Mutations in a minibinder against a Bacteroidales siderophore biosynthesis protein

The target is a siderophore biosynthesis protein from Bacteroidales, possibly a single domain of it.

Target sequence: MPVIRDINEGNFRCCVWQTVETMEQLLSLLPDGGCRCHEEAQQRFTSPKRRYEFVAVRVLLQQMLPGAVIAYHESGKPYLQSSPWRISISHTDGFVAVILSLHGEVGVDIEQYGERVCRVASRFISSEESASGVWEQLLLWSAKETVYKMMNCREVDFREHLVSSCRQPDSIREAGCRGSLQMQTRHPEHCRTYHVFFETAERFVLTYSFSSDSAQG

Starting binder sequence: MRRRLNRLEYRAAKAVLEALAPGEDVDAILRDDPDVDPDPPPKIEQAFVIVEAAIPPGEELTEEQVEELAR

Modelled complex:
């Protein structure tokens, strides 16, 4: 099974699946030979790549929480039907990530390593932040995506409304690092601090976070 | 519901998305109805934010601004 990362803490689980299977192989891992999932993918997307990712997410979820069913809010945000588990989903070329939590908001983001994000770094990185290399700039993008998914806010500007701090380790120059940072939201309707965990791997950056929905204390 | 993009706005958004989502079918992302994508990507919203921020108040996007974003 191509689960390459499994962060399991009981009330929280985050998995990364490296997608190396054919569509037929993925479908064989689902109940009913994946017929219902495949039909839904075909109805939703014309792109073979998007259909593949749709199925891959459900394969991973089936292994994490058998019987779970994904539905969507009108915003497009996923949730699990008739389940106390909260979910966030991310995918990039070659990888799918799913995070589940019994408590609070969750977010996950996975980004394939590459330098193209650096072209727009000044457009999403605040002047208060320090990110001089590719790993750090990609990490900040991914952390901001993760927090954005948890905010449930409109009109978020990553540069103006999201500011990272306290990154440990504060210099990221290679694959194989694990750490965390704090992300402050400075949006008119949302002002909180999130603790974001991250991992760098040979081909990707993974960020994830979870928090409580209820009164903070 | 996504508003319609004029030609220059489309090119600017595409350039930003190519930086944020390398290897993805960016034209498909820009054409797709959010109702079709079950997990709407934050990247498209930020691409719009970045493009809007490049336009001076009360003005429209210019070819030069598109080229700057594509650089």
């Amino acid at each position: 099974m191509p689960v390459i990362r499994d962060i399991n803490e009981g009330n929280f689980r985050c998995c990364v699946w490296q997608t190396v299977e054919t569509m037929e192989q993925l479908l064989s891992l689902l109940p009913d030979g994946g017929c219902r999932c495949h039909e839904e993918a075909q109805q939703r997307f014309t792109s073979p790549k998007r259909r593949y990712e749709f199925v891959a997410v459900r394969v991973l979820l089936q292994q994490m929480l058998p019987g779970a069913v994904i539905a969507y809010h009108e915003s497009g945000k996923p949730y699990l039907q008739s389940s106390p588990w909260r979910i966030s989903i991310s995918h990039t070329d070659g990888f799918v990530a799913v995070i589940l939590s019994l408590h609070g908001e969750v977010g996950v983001d996975i980004e394939q390593y590459g330098e193209r994000v650096c072209r727009v770094a000044s457009r999403f990185i605040s002047s208060e932040e320090s990110a001089s290399g590719v790993w750090e700039q990609l990490l900040l993008w991914s952390a901001k995506e993760t927090v954005y998914k948890m905010m449930n806010c409109r009109e978020v500007d990553f540069r103006e409304h999201l500011v990272s701090s306290c990154r440990q380790p504060d210099s990221i120059r290679e694959a194989g690092c694990r750490g965390s940072l704090q992300m402050q939201t400075r949006h008119p309707e949302h002002c909180r601090t999130y603790h974001v965990f991250f991992e760098t791997a040979e081909r990707f950056v993974l960020t994830y976070s979870f928090s409580s929905d209820s009164a903070q204390g | 519901m996504r508003r319609r993009l004029n030609r220059l706005e489309y090119r600017a958004a595409k350039a930003v998305l190519e930086a944020l989502a390398p290897g993805e079918d960016v034209d498909a992302i820009l054409r797709d109805d959010p109702d079709v994508d079950p997990d709407p990507p934050p990247k498209i919203e930020q691409a719009f934010v970045i493009v809007e921020a490049a336009i001076p108040p009360g003005e429209e996007l210019t070819e030069e601004q598109v080229e700057e974003l594509a650089r």

All structures and effects on binding described here come from computation, and none from experiment.

Round 1 puts methionine in place of Glu45 in the starting binder. Predicted affinity is much lower, and the binder can no longer be placed reliably. Glu45 lies in the binder's third helix and hydrogen bonds to target Tyr148. Methionine is a poor partner for a tyrosine hydroxyl, which may explain the loss.

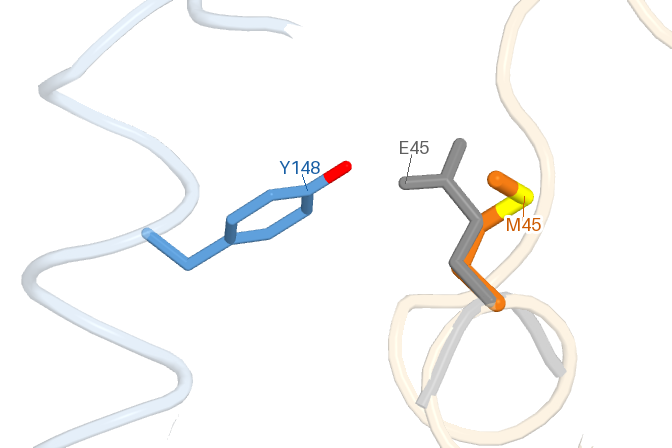
Methionine in place of binder Glu45, overlaid on the earlier pose near target Tyr148, with the old side chain gray, the new one orange and target residues blue. Each close-up shows one of several predicted models, with close polar atoms joined by dashes; only those that persist from model to model count as bonds in the text.

Round 2 tries leucine in place of Ala19, in the binder's first helix. Predicted affinity decreases sharply, leaving the binding mode uncertain. Ala19 forms a backbone-to-backbone hydrogen bond with target Val117 and rests against target Arg119 and Val120. Such a close approach probably leaves little room for a larger side chain.

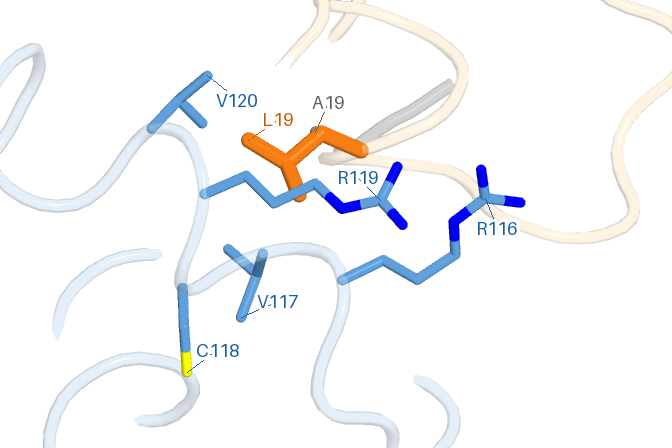
Leucine in place of binder Ala19, overlaid on the earlier pose beside target residues Arg116 to Val120.

Round 3 combines glutamate in place of Gly23, aspartate in place of Glu45 and aspartate in place of Glu52. Predicted affinity is higher, and this variant becomes the running best. In a binder loop, Glu23 keeps the backbone hydrogen bond to target Lys49, adds one to target Thr92 and touches target Asp93 despite their like charges. Binder Asp45 still bonds to target Tyr148, while position 52 has no lasting contact with either side chain. Binder Asp35 and Asp37 also gain hydrogen bonds to target Arg50 and His91, respectively. No one mutation can be credited.

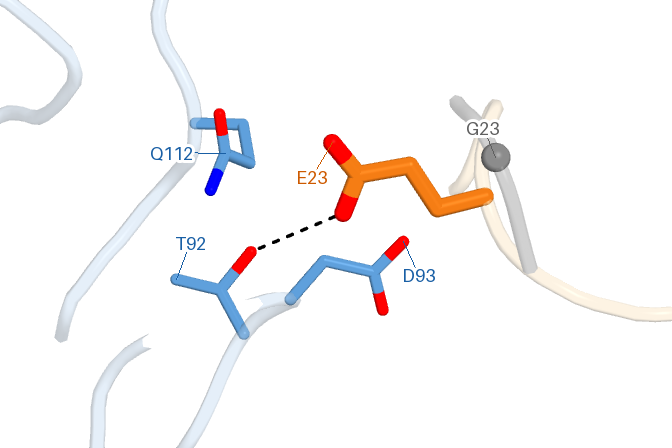
Glutamate in place of binder Gly23, with target Thr92, Asp93 and Gln112.

Round 4 places glutamine in place of Val36, a binder loop residue. The predicted effect is strongly negative. Valine only grazes target Phe45 and Arg50, glutamine makes no persistent contact, and neighboring binder Asp35 loses its backbone bond to Arg50. Valine may matter mainly by shaping the loop.

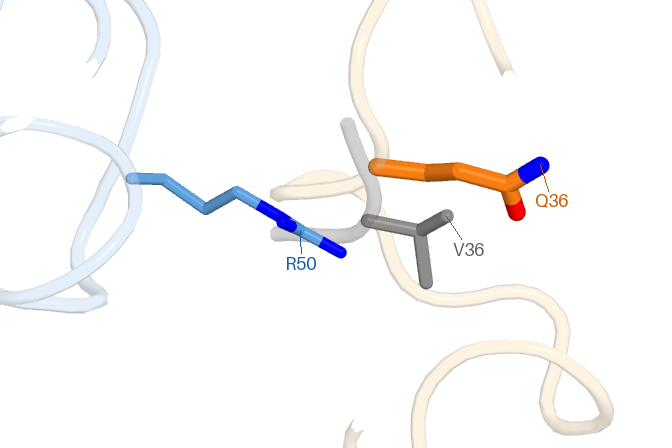
Glutamine in place of binder Val36, with target Arg50.

Round 5 introduces aspartate in place of Glu18, glutamine in place of Pro22 and methionine in place of Pro42. Predicted affinity is far lower, with no dependable model of the complex. In the running best, binder Glu18 brushes target Arg116, Pro22 lies against that arginine, and Pro42 sits against target Glu145 and Tyr148. Replacing the prolines could cost both fit and backbone rigidity, though the mutations are not separated.

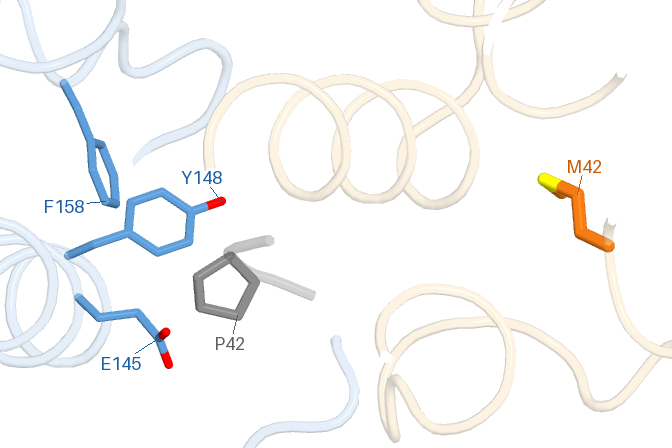
Methionine in place of binder Pro42, overlaid on the earlier pose with target Glu145, Tyr148 and Phe158.

Round 6 has methionine in place of Glu23, phenylalanine in place of Val36 and arginine in place of Glu68. Predicted affinity decreases greatly. Binder Met23 still touches target Asp93 but loses the hydrogen bonds to target Lys49 and Thr92. Binder Phe36 leans on target Arg50, whose salt bridge with binder Glu24 disappears. Position 68, in the binder's fourth helix, loses its faint contact with target Arg123, perhaps through repulsion between arginines. Any of these could contribute.

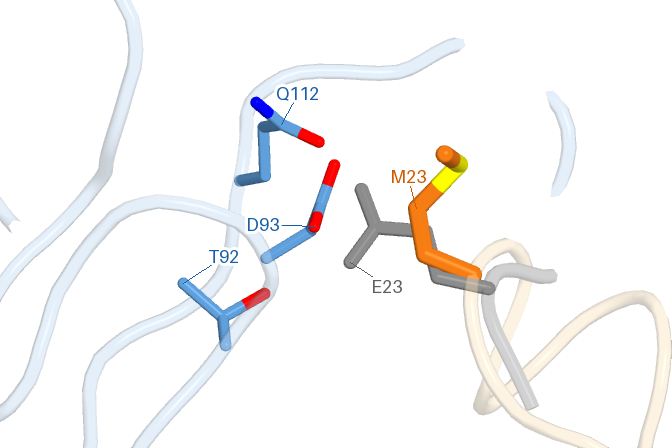
Methionine in place of binder Glu23, with target Thr92, Asp93 and Gln112.

Round 7 tests glutamate in place of Ala19, tyrosine in place of Pro22 and asparagine in place of Asp37. The predicted effect is large and negative, and the binder's position is unresolved. Crowding at binder position 19, beside target Val117, would agree with round 2. However, the variant also alters the proline against target Arg116 and removes the charge from the loop residue that bonds to target His91.

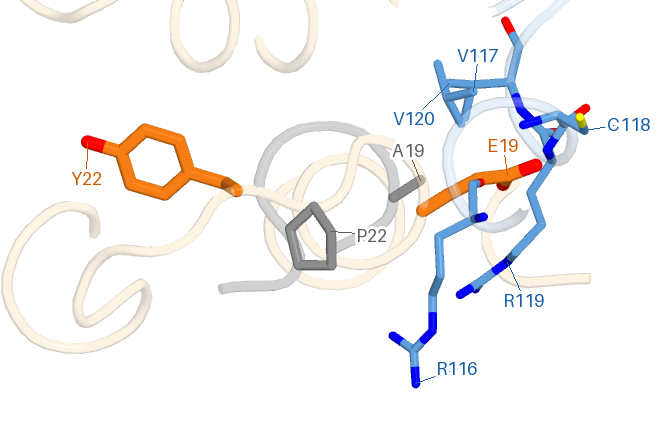
Glutamate in place of binder Ala19 and tyrosine in place of Pro22, overlaid on the earlier pose along target Arg116 to Val120.

Round 8 brings glycine in place of Leu20, valine in place of Asp37 and glutamine in place of Glu68. Predicted affinity is much lower, and no trustworthy arrangement emerges. Binder Leu20 supplies hydrophobic contact with target Val120 and Trp141, which glycine cannot provide. Valine lacks the polar group that Asp37 offers target His91, and position 68 loses its charge near target Arg123. Their separate costs are unknown.

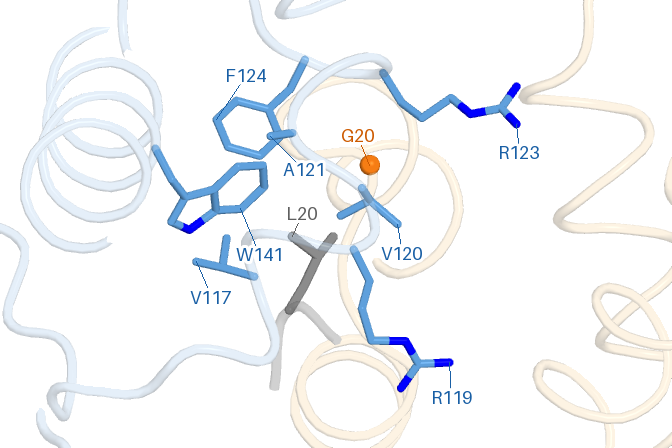
Glycine in place of binder Leu20, overlaid on the earlier pose with target residues including Val120, Arg123, Phe124 and Trp141.

Round 9 uses alanine in place of Val16, glutamate in place of Pro34 and lysine in place of Arg71. Predicted affinity decreases steeply, and the modelled complex is unreliable. Binder Val16 rests on target Val120, so shortening it may weaken that hydrophobic patch. Binder Pro34 only skims target Arg44 and Phe45, as binder Arg71 does target Arg119, so their contacts explain little.

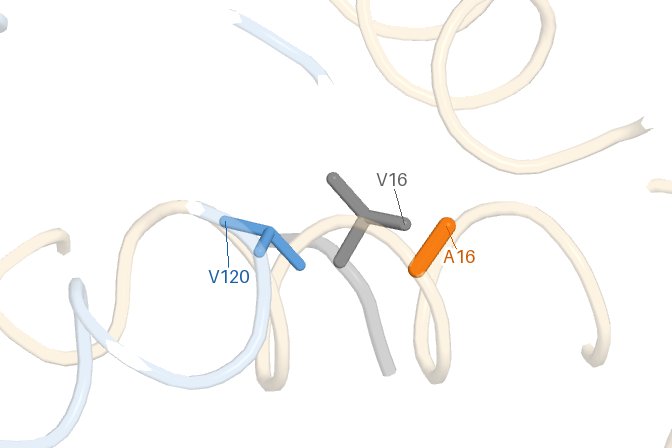
Alanine in place of binder Val16, overlaid on the earlier pose next to target Val120.

Round 10 carries alanine in place of Pro22, glutamate in place of Gln46 and phenylalanine in place of Leu69. Predicted affinity is far lower, without a well-defined binding mode. Binder Gln46 lies against target Trp141 and Phe158 and hydrogen bonds to the backbone of Val156 and Phe158. Glutamate cannot donate hydrogen bonds and would put a charge beside these aromatic rings. That is a plausible cause, but the proline against target Arg116 is gone too. Binder Leu69 has only marginal contact with target Arg123.

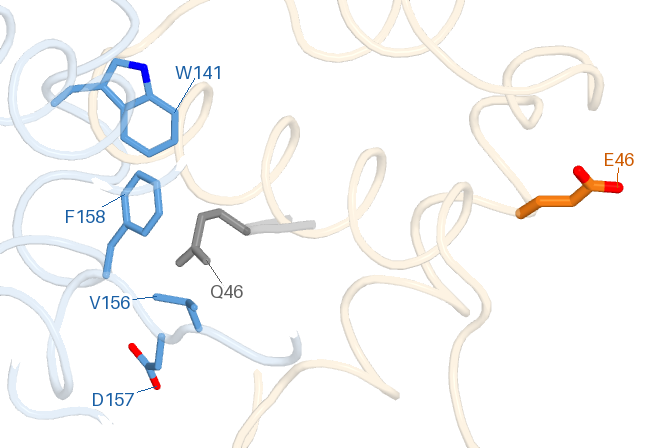
Glutamate in place of binder Gln46, overlaid on the earlier pose with target Trp141, Val156, Asp157 and Phe158.

Round 11 makes one mutation, glutamate in place of Asp37. The predicted effect is strongly negative, and the binder's placement becomes doubtful. Binder Asp37 touches and hydrogen bonds to target His91. Since glutamate keeps the charge and adds only a methylene group, the site appears sensitive to length. The asparagine and valine variants suggest that the carboxylate matters too, although both carry other mutations.

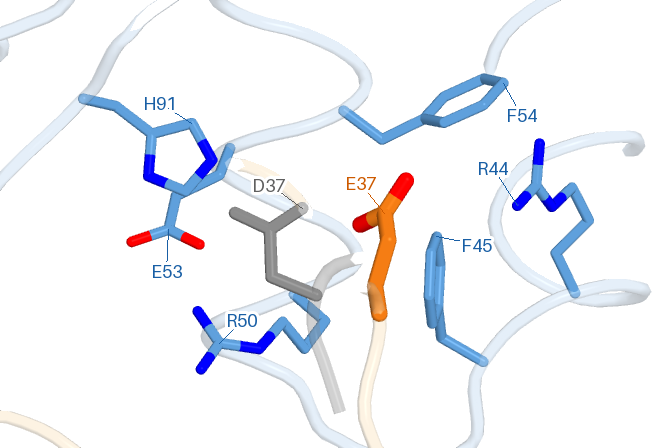
Glutamate in place of binder Asp37, overlaid on the earlier pose with target residues including Phe45, Arg50, Glu53 and His91.

Round 12 joins aspartate in place of Glu18, glycine in place of Glu23 and phenylalanine in place of Leu69. Predicted affinity is essentially unchanged, and the round 3 design remains the running best. Binder Asp18 still grazes target Arg116, and Phe69 makes fuller contact with target Arg123. Binder Gly23 keeps the backbone bond to target Lys49 but gives up target Thr92 and Asp93. Either those contacts are worth little or the changes offset one another. The result also points to the mutations other than Asp18 and Phe69 as the likelier causes in rounds 5 and 10.

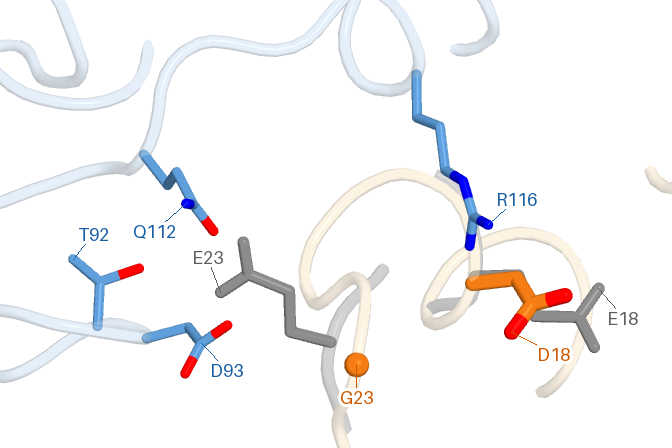
Glycine in place of binder Glu23 and aspartate in place of Glu18, with target Thr92, Asp93, Gln112 and Arg116.

Round 13 sets glutamine in place of Glu9, glutamate in place of Asp39 and valine in place of Ile55. Predicted affinity increases, and all three mutations enter the running best. Binder Asp39 only skirts target Tyr72, Gly76, Pro78 and Ile89. The longer Glu39 forms a salt bridge with target Lys149, rests on Pro78 and makes a backbone-to-backbone bond with Gly76. Binder Pro42 and Asp45 also settle against target Lys149 and Tyr148, respectively. Binder positions 9 and 55 have no stable target contact before or after, so Glu39 is the likeliest contributor, although it is not tested alone.

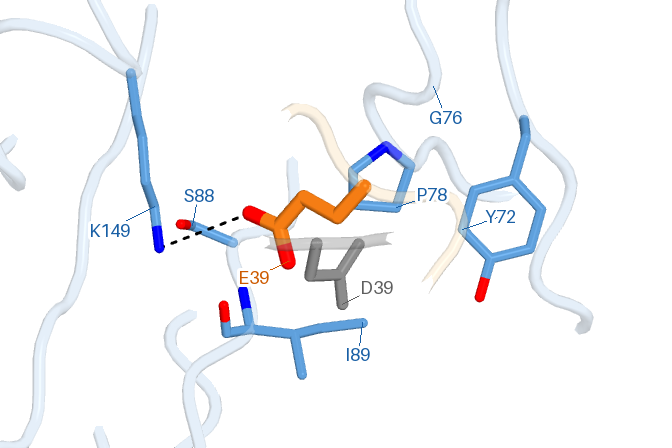
Glutamate in place of binder Asp39, with target residues including Tyr72, Gly76, Pro78, Ile89 and Lys149.

Round 14 substitutes leucine in place of Pro40, at the start of the binder's third helix. Predicted affinity is higher, and the mutation is carried forward. Proline touches target Gly76 and Lys77, whereas leucine has no lasting target contact, so direct contact does not explain the gain. Binder Glu39 trades its contacts with target Gly76 and Pro78 for a hydrogen bond to Tyr72. Binder Glu68 gains a salt bridge with target Arg123, and binder Asp35 loses its backbone bond to target Arg50. Removing the proline may let the binder seat itself differently.

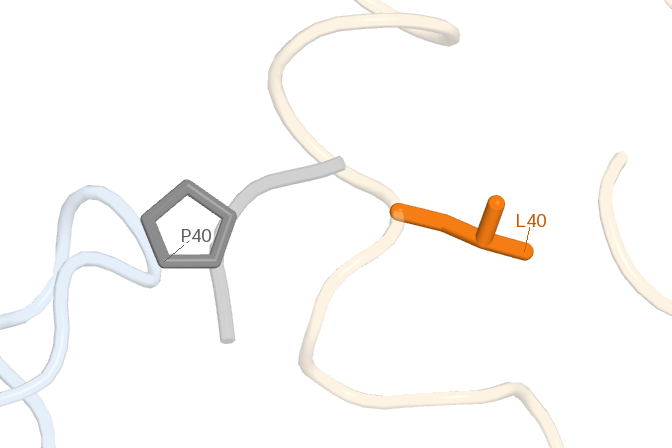
Leucine in place of binder Pro40, with the old binder overlaid on the new pose and no target residue near enough to be drawn.

Round 15 examines phenylalanine in place of Lys43, in the binder's third helix. Predicted affinity decreases by a wide margin. Lysine forms salt bridges with target Glu111 and Glu145. Phenylalanine lies against target Trp141 and Glu145 but cannot balance the acidic charges, the probable reason for the loss. Binder Pro42, Asp45 and Leu69 also lose packing against target Glu145, Tyr148 and Arg123, respectively.

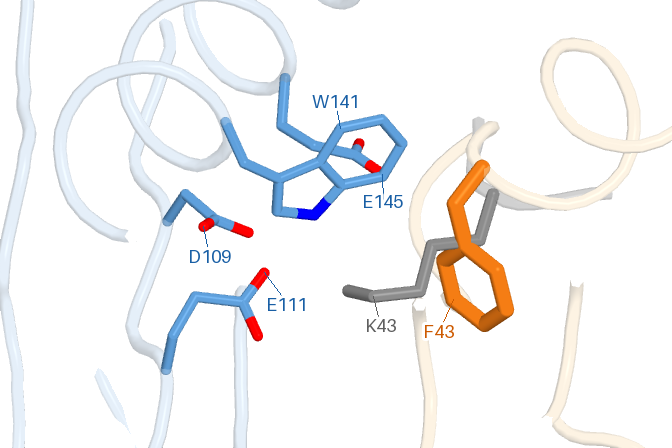
Phenylalanine in place of binder Lys43, with target Asp109, Glu111, Trp141 and Glu145.

Round 16 groups tyrosine in place of Pro22, methionine in place of Val36 and valine in place of Arg71. Predicted affinity is much lower, and the complex cannot be modelled with confidence. By this point binder Arg71 touches target Arg119 and hydrogen bonds to its backbone, which a valine side chain cannot do. Every variant that replaces binder Pro22, beside target Arg116, or binder Val36, near target Phe45 and Arg50, also fares poorly in the predictions, though Pro22 is never changed alone.

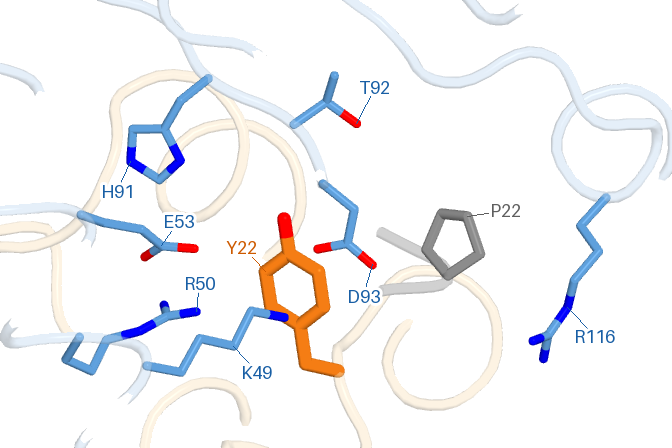
Tyrosine in place of binder Pro22, overlaid on the earlier pose with target residues including Lys49, Thr92, Asp93 and Arg116.

Round 17 applies aspartate in place of Glu23, phenylalanine in place of Glu24 and leucine in place of Asp35. The predicted effect is plainly negative, and the running best stands. Binder Asp23 preserves the hydrogen bonds to target Lys49, Thr92 and Asp93. Binder Phe24 exchanges a salt bridge with target Arg50 for packing against Arg50 and His91. Binder Leu35 still touches target Phe45 but loses the hydrogen bonds that aspartate makes with target Thr46 and Ser47. Binder Glu39 shifts from target Tyr72 and Ile89 to Ser90 and His91. The lost polar contacts at positions 24 and 35 seem the likeliest cause.

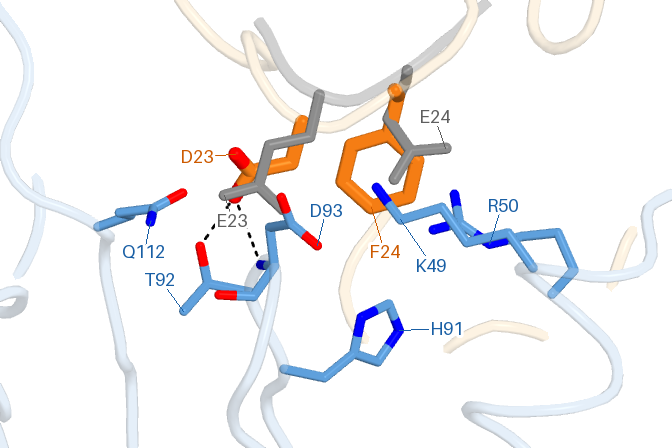
Aspartate in place of binder Glu23 and phenylalanine in place of Glu24, with target residues including Lys49, Arg50, His91, Thr92 and Asp93.

The best design overall is that of round 14, which carries Gln9, Glu23, Glu39, Leu40, Asp45, Asp52 and Val55. Its predicted affinity is much higher than that of the starting binder, and its interface is modelled with confidence.

Final binder sequence: MRRRLNRLQYRAAKAVLEALAPEEDVDAILRDDPDVDPELPPKIDQAFVIVDAAVPPGEELTEEQVEELAR

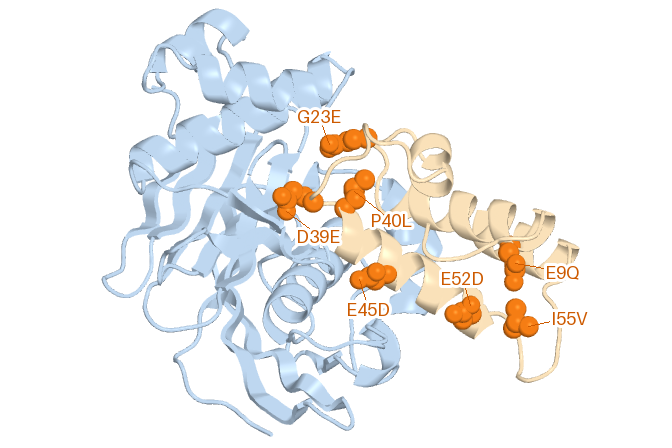
The whole final complex, with the target pale blue, the binder pale orange and side chains that differ from the start shown as orange spheres.

For this target, the predictions favor a binder with lysine at position 43 facing target Glu111 and Glu145, an acidic residue at 45 bonding to target Tyr148, and aspartate at 37 beside target His91. They also favor a small alanine at 19 against target Val117, valine at 36 and leucine over proline at 40. Each of these positions is tested by a single mutation.

With less certainty, because the mutations come in groups, the predictions favor hydrophobic Val16 and Leu20 against the target's Val120 and Trp141 patch, prolines at 22 and 42, and Gln46 bonding to the target backbone at Val156 and Phe158. The same holds for the binder's acidic residues: Glu24 at target Arg50, Asp35 at Thr46 and Ser47, Glu39 near Tyr72 and Glu68 at Arg123. Binder positions 18, 23 and 69 appear more tolerant. The changes to avoid, by these predictions, are added bulk at 19, added length at 37, a trimmed hydrophobic patch, and nonpolar side chains where the binder makes salt bridges or side-chain hydrogen bonds.